Researcher: The target is a DUF1670 domain-containing protein from the Terrabacteria group.

Target sequence: MPPAARGAAAALDRRPGQPVRVGKGGSMSGQAYVGTAKRTFQQAVLHLLETDYGLLGSRRVLELLVADLQGLVDQFYPPPERISSGWLVFTGTQASGGKAYPGQSASDHELVTLAWPVLLPEDIQALADMPPGSAGKAARQAWFQKRLVRIVEYGAQHAQGPVLLTLADLSAMLGLSTVQVSQLLAQARRDTGQPLLTKGYYFDQGRRPSHKAEIIALYEAGLDEADIMRQGGHAPSSVGTYIRDYERVKLMLAEGTPVERIAPLLEMQPSLVRDYVALIGEHHPELIPDQVSPDQT

Starting minibinder sequence: DEEIARALEELEREVRAVPDERTREELSDLWERLAEAVYNYMPNKDDPDVSEEDFLARAGRLLGRIQTGLAAARQ

In silico complex, binder last:
Amino acid sequence: MPPAARGAAAALDRRPGQPVRVGKGGSMSGQAYVGTAKRTFQQAVLHLLETDYGLLGSRRVLELLVADLQGLVDQFYPPPERISSGWLVFTGTQASGGKAYPGQSASDHELVTLAWPVLLPEDIQALADMPPGSAGKAARQAWFQKRLVRIVEYGAQHAQGPVLLTLADLSAMLGLSTVQVSQLLAQARRDTGQPLLTKGYYFDQGRRPSHKAEIIALYEAGLDEADIMRQGGHAPSSVGTYIRDYERVKLMLAEGTPVERIAPLLEMQPSLVRDYVALIGEHHPELIPDQVSPDQT
Amino acid sequence: DEEIARALEELEREVRAVPDERTREELSDLWERLAEAVYNYMPNKDDPDVSEEDFLARAGRLLGRIQTGLAAARQ
Repeated sequence: MPPAARGAAAALDRRPGQPVRVGKGGSMSGQAYVGTAKRTFQQAVLHLLETDYGLLGSRRVLELLVADLQGLVDQFYPPPERISSGWLVFTGTQASGGKAYPGQSASDHELVTLAWPVLLPEDIQALADMPPGSAGKAARQAWFQKRLVRIVEYGAQHAQGPVLLTLADLSAMLGLSTVQVSQLLAQARRDTGQPLLTKGYYFDQGRRPSHKAEIIALYEAGLDEADIMRQGGHAPSSVGTYIRDYERVKLMLAEGTPVERIAPLLEMQPSLVRDYVALIGEHHPELIPDQVSPDQT
Repeated sequence: DEEIARALEELEREVRAVPDERTREELSDLWERLAEAVYNYMPNKDDPDVSEEDFLARAGRLLGRIQTGLAAARQ
């Protein structure tokens, strides 16, 4: 095969000397997926045995023990016989109540294995109906977006609480770059109005209602800002901002201001006002305009 | 938009190149949070209900933490 003919002269006269050949969809390096690859039952048990129990033994002996335990699990809890076509068994992160701290890794969170609806028969039919080339670009983007939303919402609806994927997980499932996934998520959030929780979004930005909820709950319990910062691990400027904004919205409600007018009057984002109104409804339900009045009967 | 995507991809490549696994995982988490913040903001920057100041503060902090971590990892 001649050197690459992309217009680079002698610089593109490189031999294929062991470099990884980049296929059309192979832009991802293995390092981006290291955390995803380590989310297995066997690795979790091995880590537990080595760190929490301090078992002294060769790594090989521990690996054999873990393999035997996996065999027993498979014997007593066999895989579902009816995993539907196009569903991918994959491990996500349980959204527990714990706050993410600097240095916290995926191994510090509870893991849940689900079957995810990655490529359903209707997806294949839609792809077959799609115009080729540039004429189908918008349809293909919508096709990926529909699948992305379905996967993320499926985890969010898990009975024991949301199960979260990373951008890298979704990138691997969909065959898209992490940037493409992020762009599709942002578009989908605008289109659906849903937060569409990923691991990073939930533990930083997607926990915004929970972040506020924790701070406001401590504030309503009578803790001062210093105690809230200590117990919640929050920055001082953030705690003060949440409390101040909460009180401003509460004052507007107490004065009878319609909810739709609070955001422009306080120069505050409407979604943020809705978050505070919900919290005020939890702690001060009498301030909420939709309080049901007794009937005259 | 293409220039922003290229900058994020360059930053992602630098994060992926960090040899220490724990540091790489931390920086990857920060990068994901930055990428989501950028793409949640950019399509809505002309919306009067969207705060540029809040975005710049959050994105700047995330970017600063990534750059500090990358600088430390290059030692």

Modeller: Every structure and binding effect described here is a computed prediction, not a measurement.

Researcher: What does Glu36 to Gln do in the binder's second helix?

Modeller: It is inferior to the starting design by the score. Glu36 forms a salt bridge with the target's Arg189, hydrogen-bonds to Thr198 and the Tyr201 backbone, and lies against Leu167 and Tyr201. With Gln, the binder has no reliable placement. Gln is similar in size but neutral, which suggests the negative charge matters.

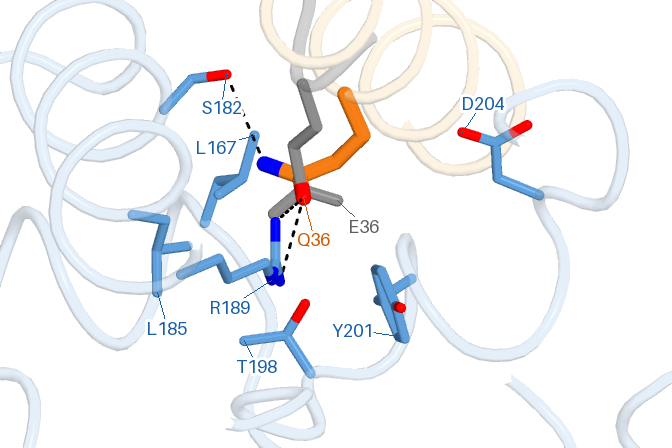
Glu36 to Gln near target Arg189, Thr198 and Tyr201, with the old side chain gray, the new one orange and target residues blue. Only one of the repeated predictions is pictured each time, with dashes for its possible hydrogen bonds; the text follows the consensus of the predictions, so the two can differ.

Researcher: And Glu36 to His?

Modeller: This is also inferior to the start, and the binder's position is again uncertain. A mostly neutral ring is probably a poor substitute for a carboxylate beside the target's Arg189.

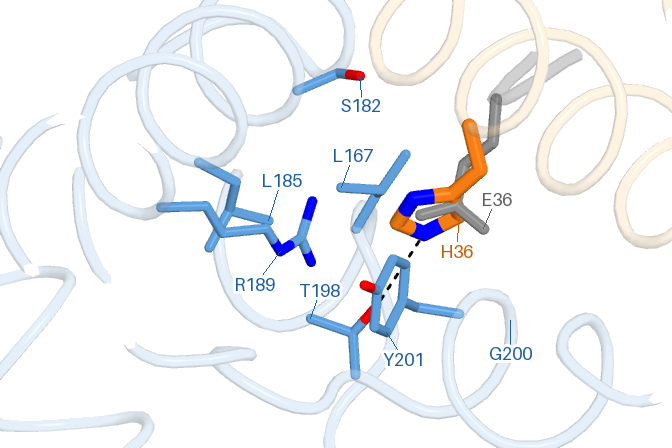
Glu36 to His among target Leu167, Arg189 and Thr198.

Researcher: What about Glu21 to Arg with Ala37 to Lys, both in helix 2?

Modeller: The pair is superior by the score and becomes the current lead. Ala37 has no stable target contact, whereas Lys37 forms a salt bridge with the target's Asp204. Position 21 makes no lasting contact either way. The binder also shifts, letting its loop residue Asp47 reach the target's Lys212 and Tyr242. The new charge pairs may help, but neither mutation is tested alone.

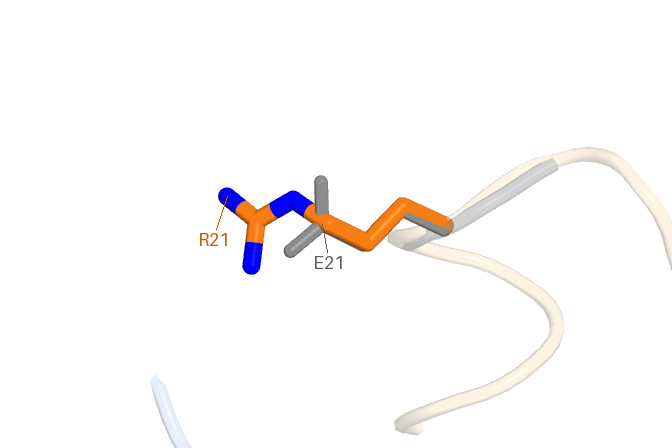
Glu21 to Arg, with the old binder overlaid on the new pose and no target residue close enough to draw.

Researcher: On that lead, how do Ala5 to Ile, Glu9 to Arg and Glu36 to Gln fare?

Modeller: They are far inferior by the score. In the lead's first helix, Ala5 grazes the target's Val179 and Gln183, and Glu9 rests on Val179. The variant has no dependable pose. Gln36 is a likely cause, given its effect alone, though the others may contribute.

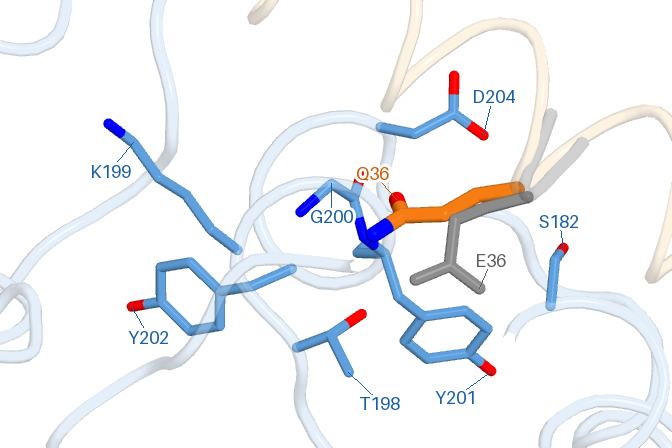
Glu36 to Gln near target Thr198 and Tyr201, with the variant overlaid on the earlier pose.

Researcher: Suppose Glu36 to Gln comes with Asp47 to Glu.

Modeller: That design is far inferior to the current lead. The binder's Asp47 forms a salt bridge with the target's Lys212 and a hydrogen bond with Tyr242. Glu47 keeps that charge, but position 36 loses its own, and the complex cannot be modelled with confidence.

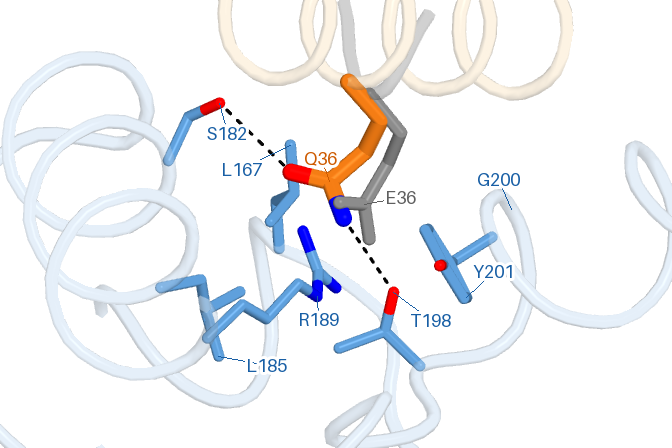
Glu36 to Gln beside target Leu167, Arg189 and Tyr201.

Researcher: What happens with Glu9 to Lys, Glu12 to His and Glu32 to Met?

Modeller: By the score, the result is far inferior. In the lead, Glu9 touches the target's Val179, Glu12 hydrogen-bonds to its Thr178, and Glu32 to the backbone of its Leu167 and Ala168. No reliable pose remains. Met cannot reproduce those backbone bonds well, which is one plausible cause among these changes.

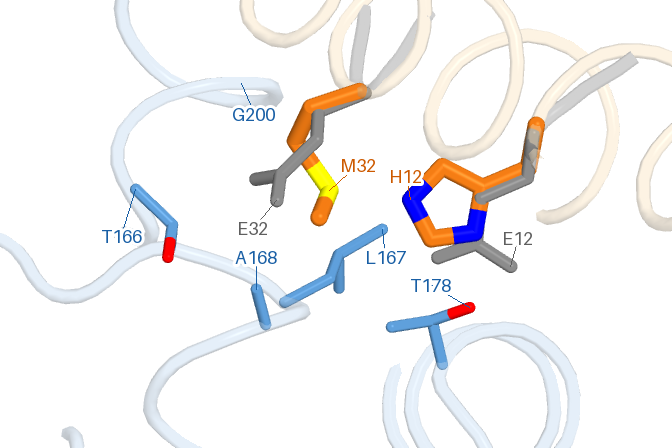
Glu32 to Met and Glu12 to His near target Leu167, Ala168 and Thr178, overlaid on the earlier pose.

Researcher: And Glu36 to Gln with Arg65 to Ala?

Modeller: This too is far inferior, with an uncertain placement. Arg65, in the binder's third helix, has no persistent target contact, so suspicion falls on losing Glu36's salt bridge.

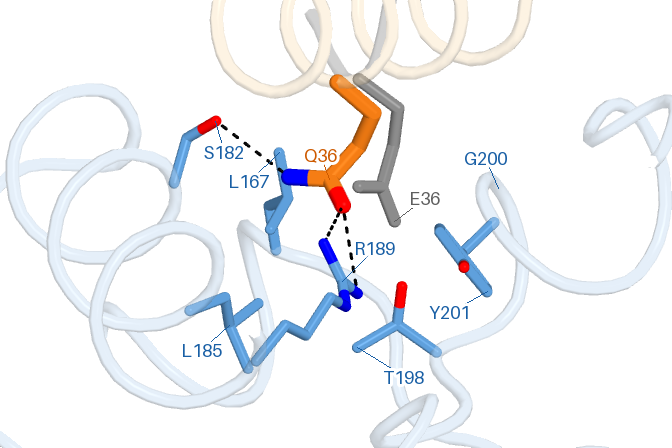
Glu36 to Gln with target Arg189, Thr198 and Gly200.

Researcher: What does Pro43 to Val do, late in helix 2?

Modeller: It is far superior by the score and becomes the current lead. Like Pro, Val touches the target's Arg190 and hydrogen-bonds to it through the backbone, but it also meets the target's Ala186. The pose adjusts, and binder Glu36 regains its bond to the target's Tyr201 backbone. The added nonpolar contact may explain the gain, as may relieving proline's constraint on the helix.

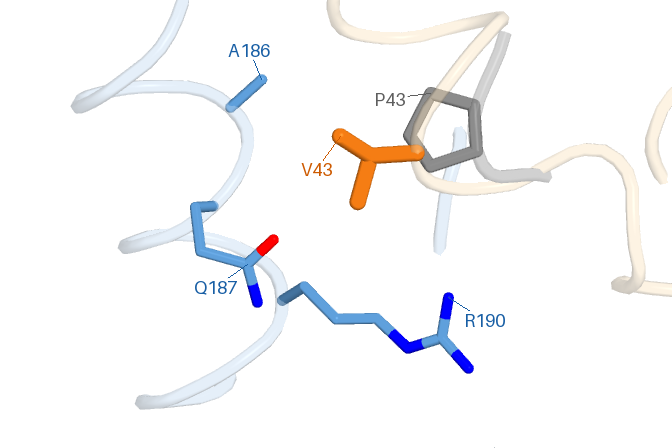
Pro43 to Val beside target Ala186, Gln187 and Arg190.

Researcher: How about Glu9 to Lys alone?

Modeller: It is about level by the score, so the lead keeps Glu9. Both side chains lean on the target's Val179, presumably through their carbon stems, so charge seems to matter little here.

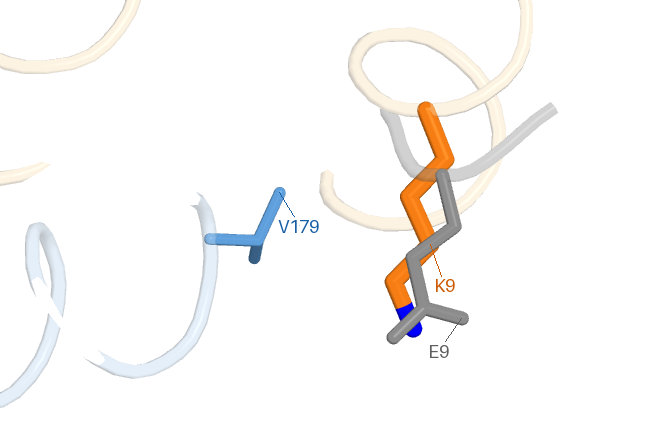
Glu9 to Lys next to target Val179.

Researcher: What comes of Trp31 to Leu with Glu36 to Ile?

Modeller: A far inferior design, with no trustworthy pose. The binder's Trp31 covers the target's Thr178 and Val179. Leu offers less surface, while Ile cannot make Glu36's polar bonds. Either loss could be responsible.

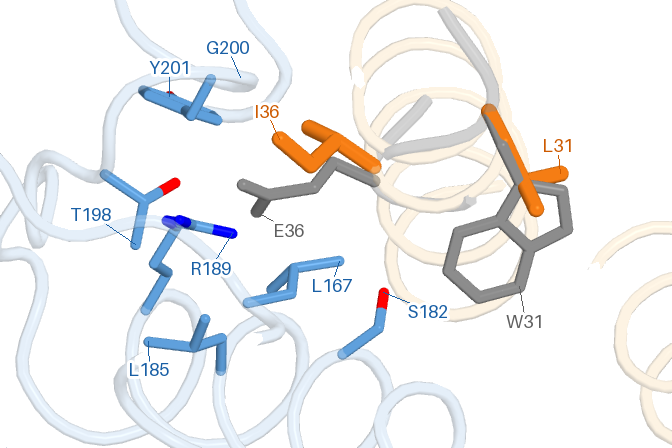
Glu36 to Ile and Trp31 to Leu, overlaid on the earlier pose with target Leu167, Ser182 and Arg189.

Researcher: And Glu36 to His with the loop mutations Asp47 to Val and Asp49 to Tyr?

Modeller: The score marks this as far inferior. His36 hydrogen-bonds to the target's Arg189 and Thr198 but lacks the salt bridge. Both loop positions lose their target partners: Lys212 and Tyr242 for Asp47, Ser238 and Tyr242 for Asp49. In the shifted pose, binder Asn40 also loses its bond to Arg189, so the cost may be shared.

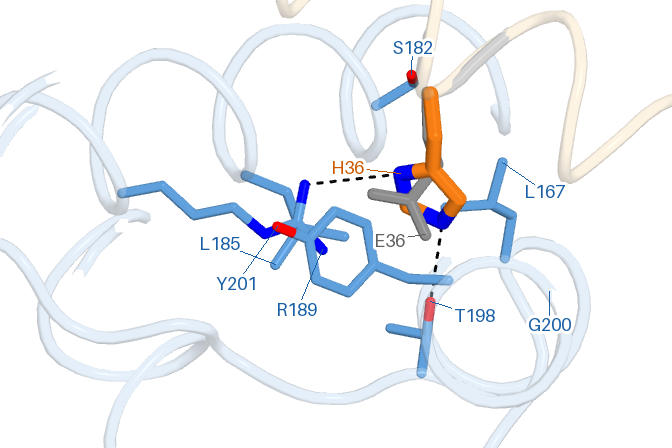
Glu36 to His near target Arg189 and Thr198, with the old binder overlaid on the new pose.

Researcher: What about Tyr39 to Phe, Met42 to Leu and Asp54 to Glu?

Modeller: Superior by the score, this becomes the current lead. Phe39 loses Tyr's hydrogen bond to the target's Gln183 but keeps its ring against Val179, Ser182 and Gln183. Binder positions 42 and 54 have no sustained target contact before or after. The pose shifts, bringing binder Asn40 against the target's Ala186. The hydroxyl appears dispensable, but the contacts do not reveal which mutation helps.

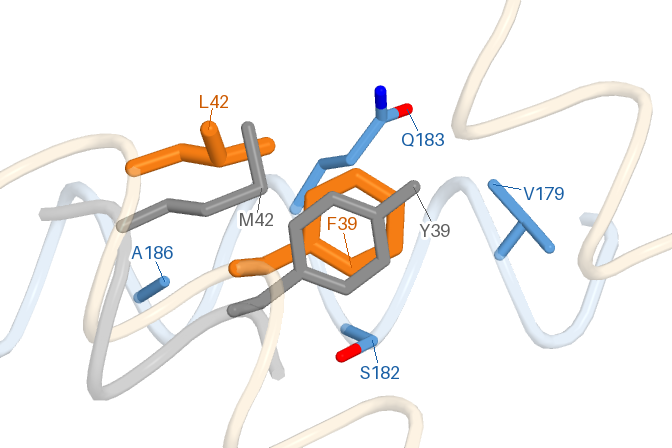
Tyr39 to Phe and Met42 to Leu, with target Val179, Ser182, Gln183 and Ala186.

Researcher: How does Glu32 to Phe fare on that lead?

Modeller: It is far inferior by the score. Phe sits against the target's Thr166, Leu167 and Ala168, but Glu's hydrogen bonds to the Leu167 and Ala168 backbone vanish and the binder shifts. Backbone NH groups at the start of a helix suit a carboxylate, and nonpolar contact apparently cannot compensate.

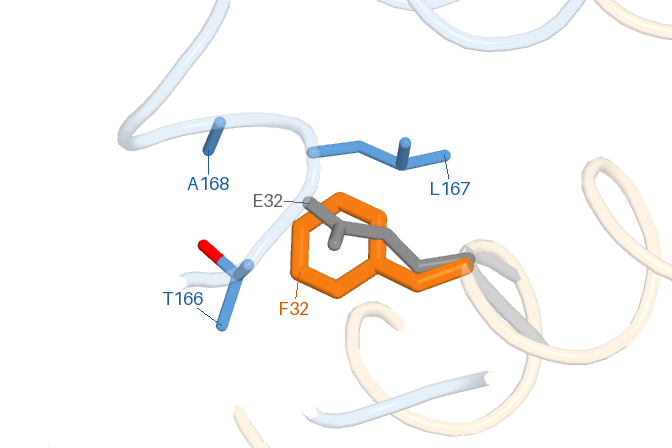
Glu32 to Phe at target Thr166, Leu167 and Ala168, with the old binder overlaid on the new pose.

Researcher: And Glu12 to His alone, in helix 1?

Modeller: That is inferior to the current lead. His keeps both the contact and the hydrogen bond with the target's Thr178, so the local contacts do not explain it. Elsewhere, binder Asn40 loses touch with the target's Ala186.

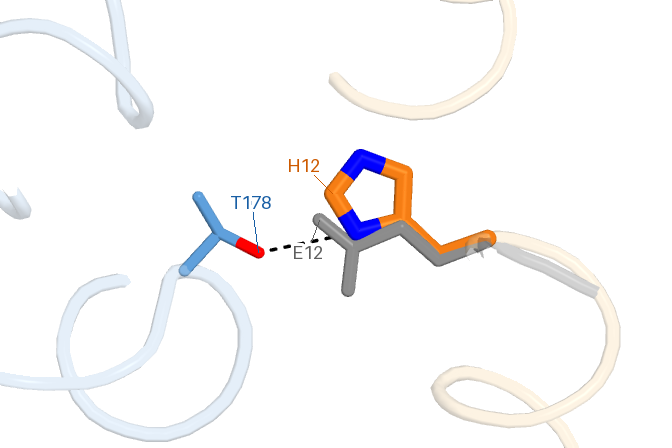
Glu12 to His beside target Thr178, with the old binder overlaid on the new pose.

Researcher: What does Phe39 to Gly do?

Modeller: The design comes out far inferior. Where the ring lies across the target's Val179, Ser182 and Gln183, Gly only skims that helix. The binder shifts, and its Trp31 and Asn40 lose contacts too. Lost surface probably matters, and glycine's flexibility may also loosen helix 2.

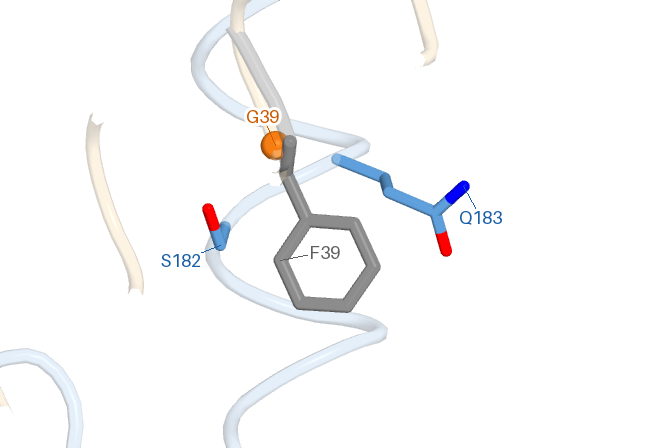
Phe39 to Gly near target Ser182 and Gln183, with the old binder overlaid on the new pose.

Researcher: And Glu36 to Met?

Modeller: By the score it is far inferior. Met settles against the target's Leu167, Ser182 and Leu185, giving up the Arg189 salt bridge and Thr198 hydrogen bond. As with Gln, His and Ile, filling the space without the charge seems insufficient.

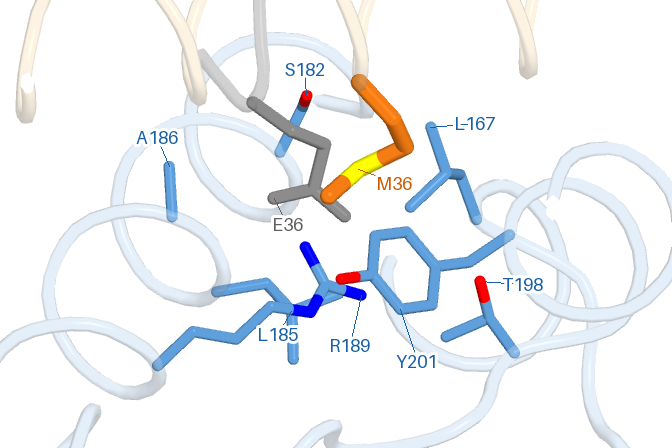
Glu36 to Met among target Leu167, Ser182, Leu185 and Arg189.

Researcher: Which design is best overall?

Modeller: The one carrying Glu21 to Arg, Ala37 to Lys, Tyr39 to Phe, Met42 to Leu, Pro43 to Val and Asp54 to Glu. It is far superior to the start by the score, with a confidently predicted interface.

Its sequence: DEEIARALEELEREVRAVPDRRTREELSDLWERLAEKVFNYLVNKDDPDVSEEEFLARAGRLLGRIQTGLAAARQ

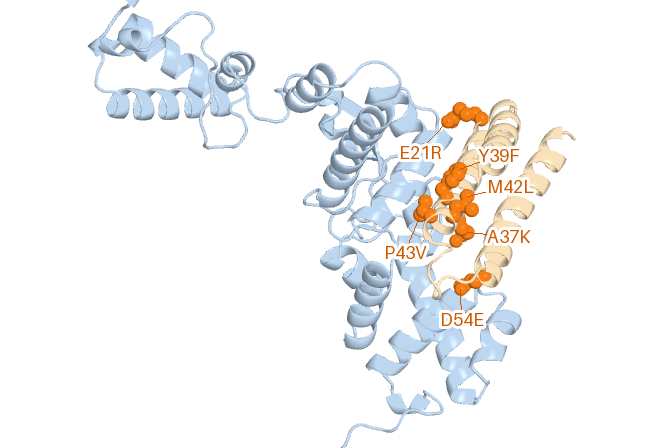
The whole final complex, with the target pale blue, the binder pale orange and side chains that differ from the start as orange spheres.

Researcher: What does this target want from a binder?

Modeller: The predictions favor an interface carried by binder helix 2, with two acidic anchors: Glu36 facing the target's Arg189 and Thr198, and Glu32 facing its Leu167 and Ala168 backbone. They also favor an aromatic ring at binder position 39 against the target's Val179, Ser182 and Gln183, Val over Pro at 43 beside its Ala186, and Glu over His at 12 beside its Thr178.

The best model also pairs the binder's Trp31 with the target's Thr178 and Val179, and the binder's Asp29, Lys37, Asn40 and Asp46 with the target's Lys199, Asp204, Arg189 and Arg190, respectively, though none of these is tested alone. Binder position 9 tolerates either Glu or Lys. The predictions argue against neutral replacements for Glu36, hydrophobic replacements for Glu32, and stripping the side chain from position 39.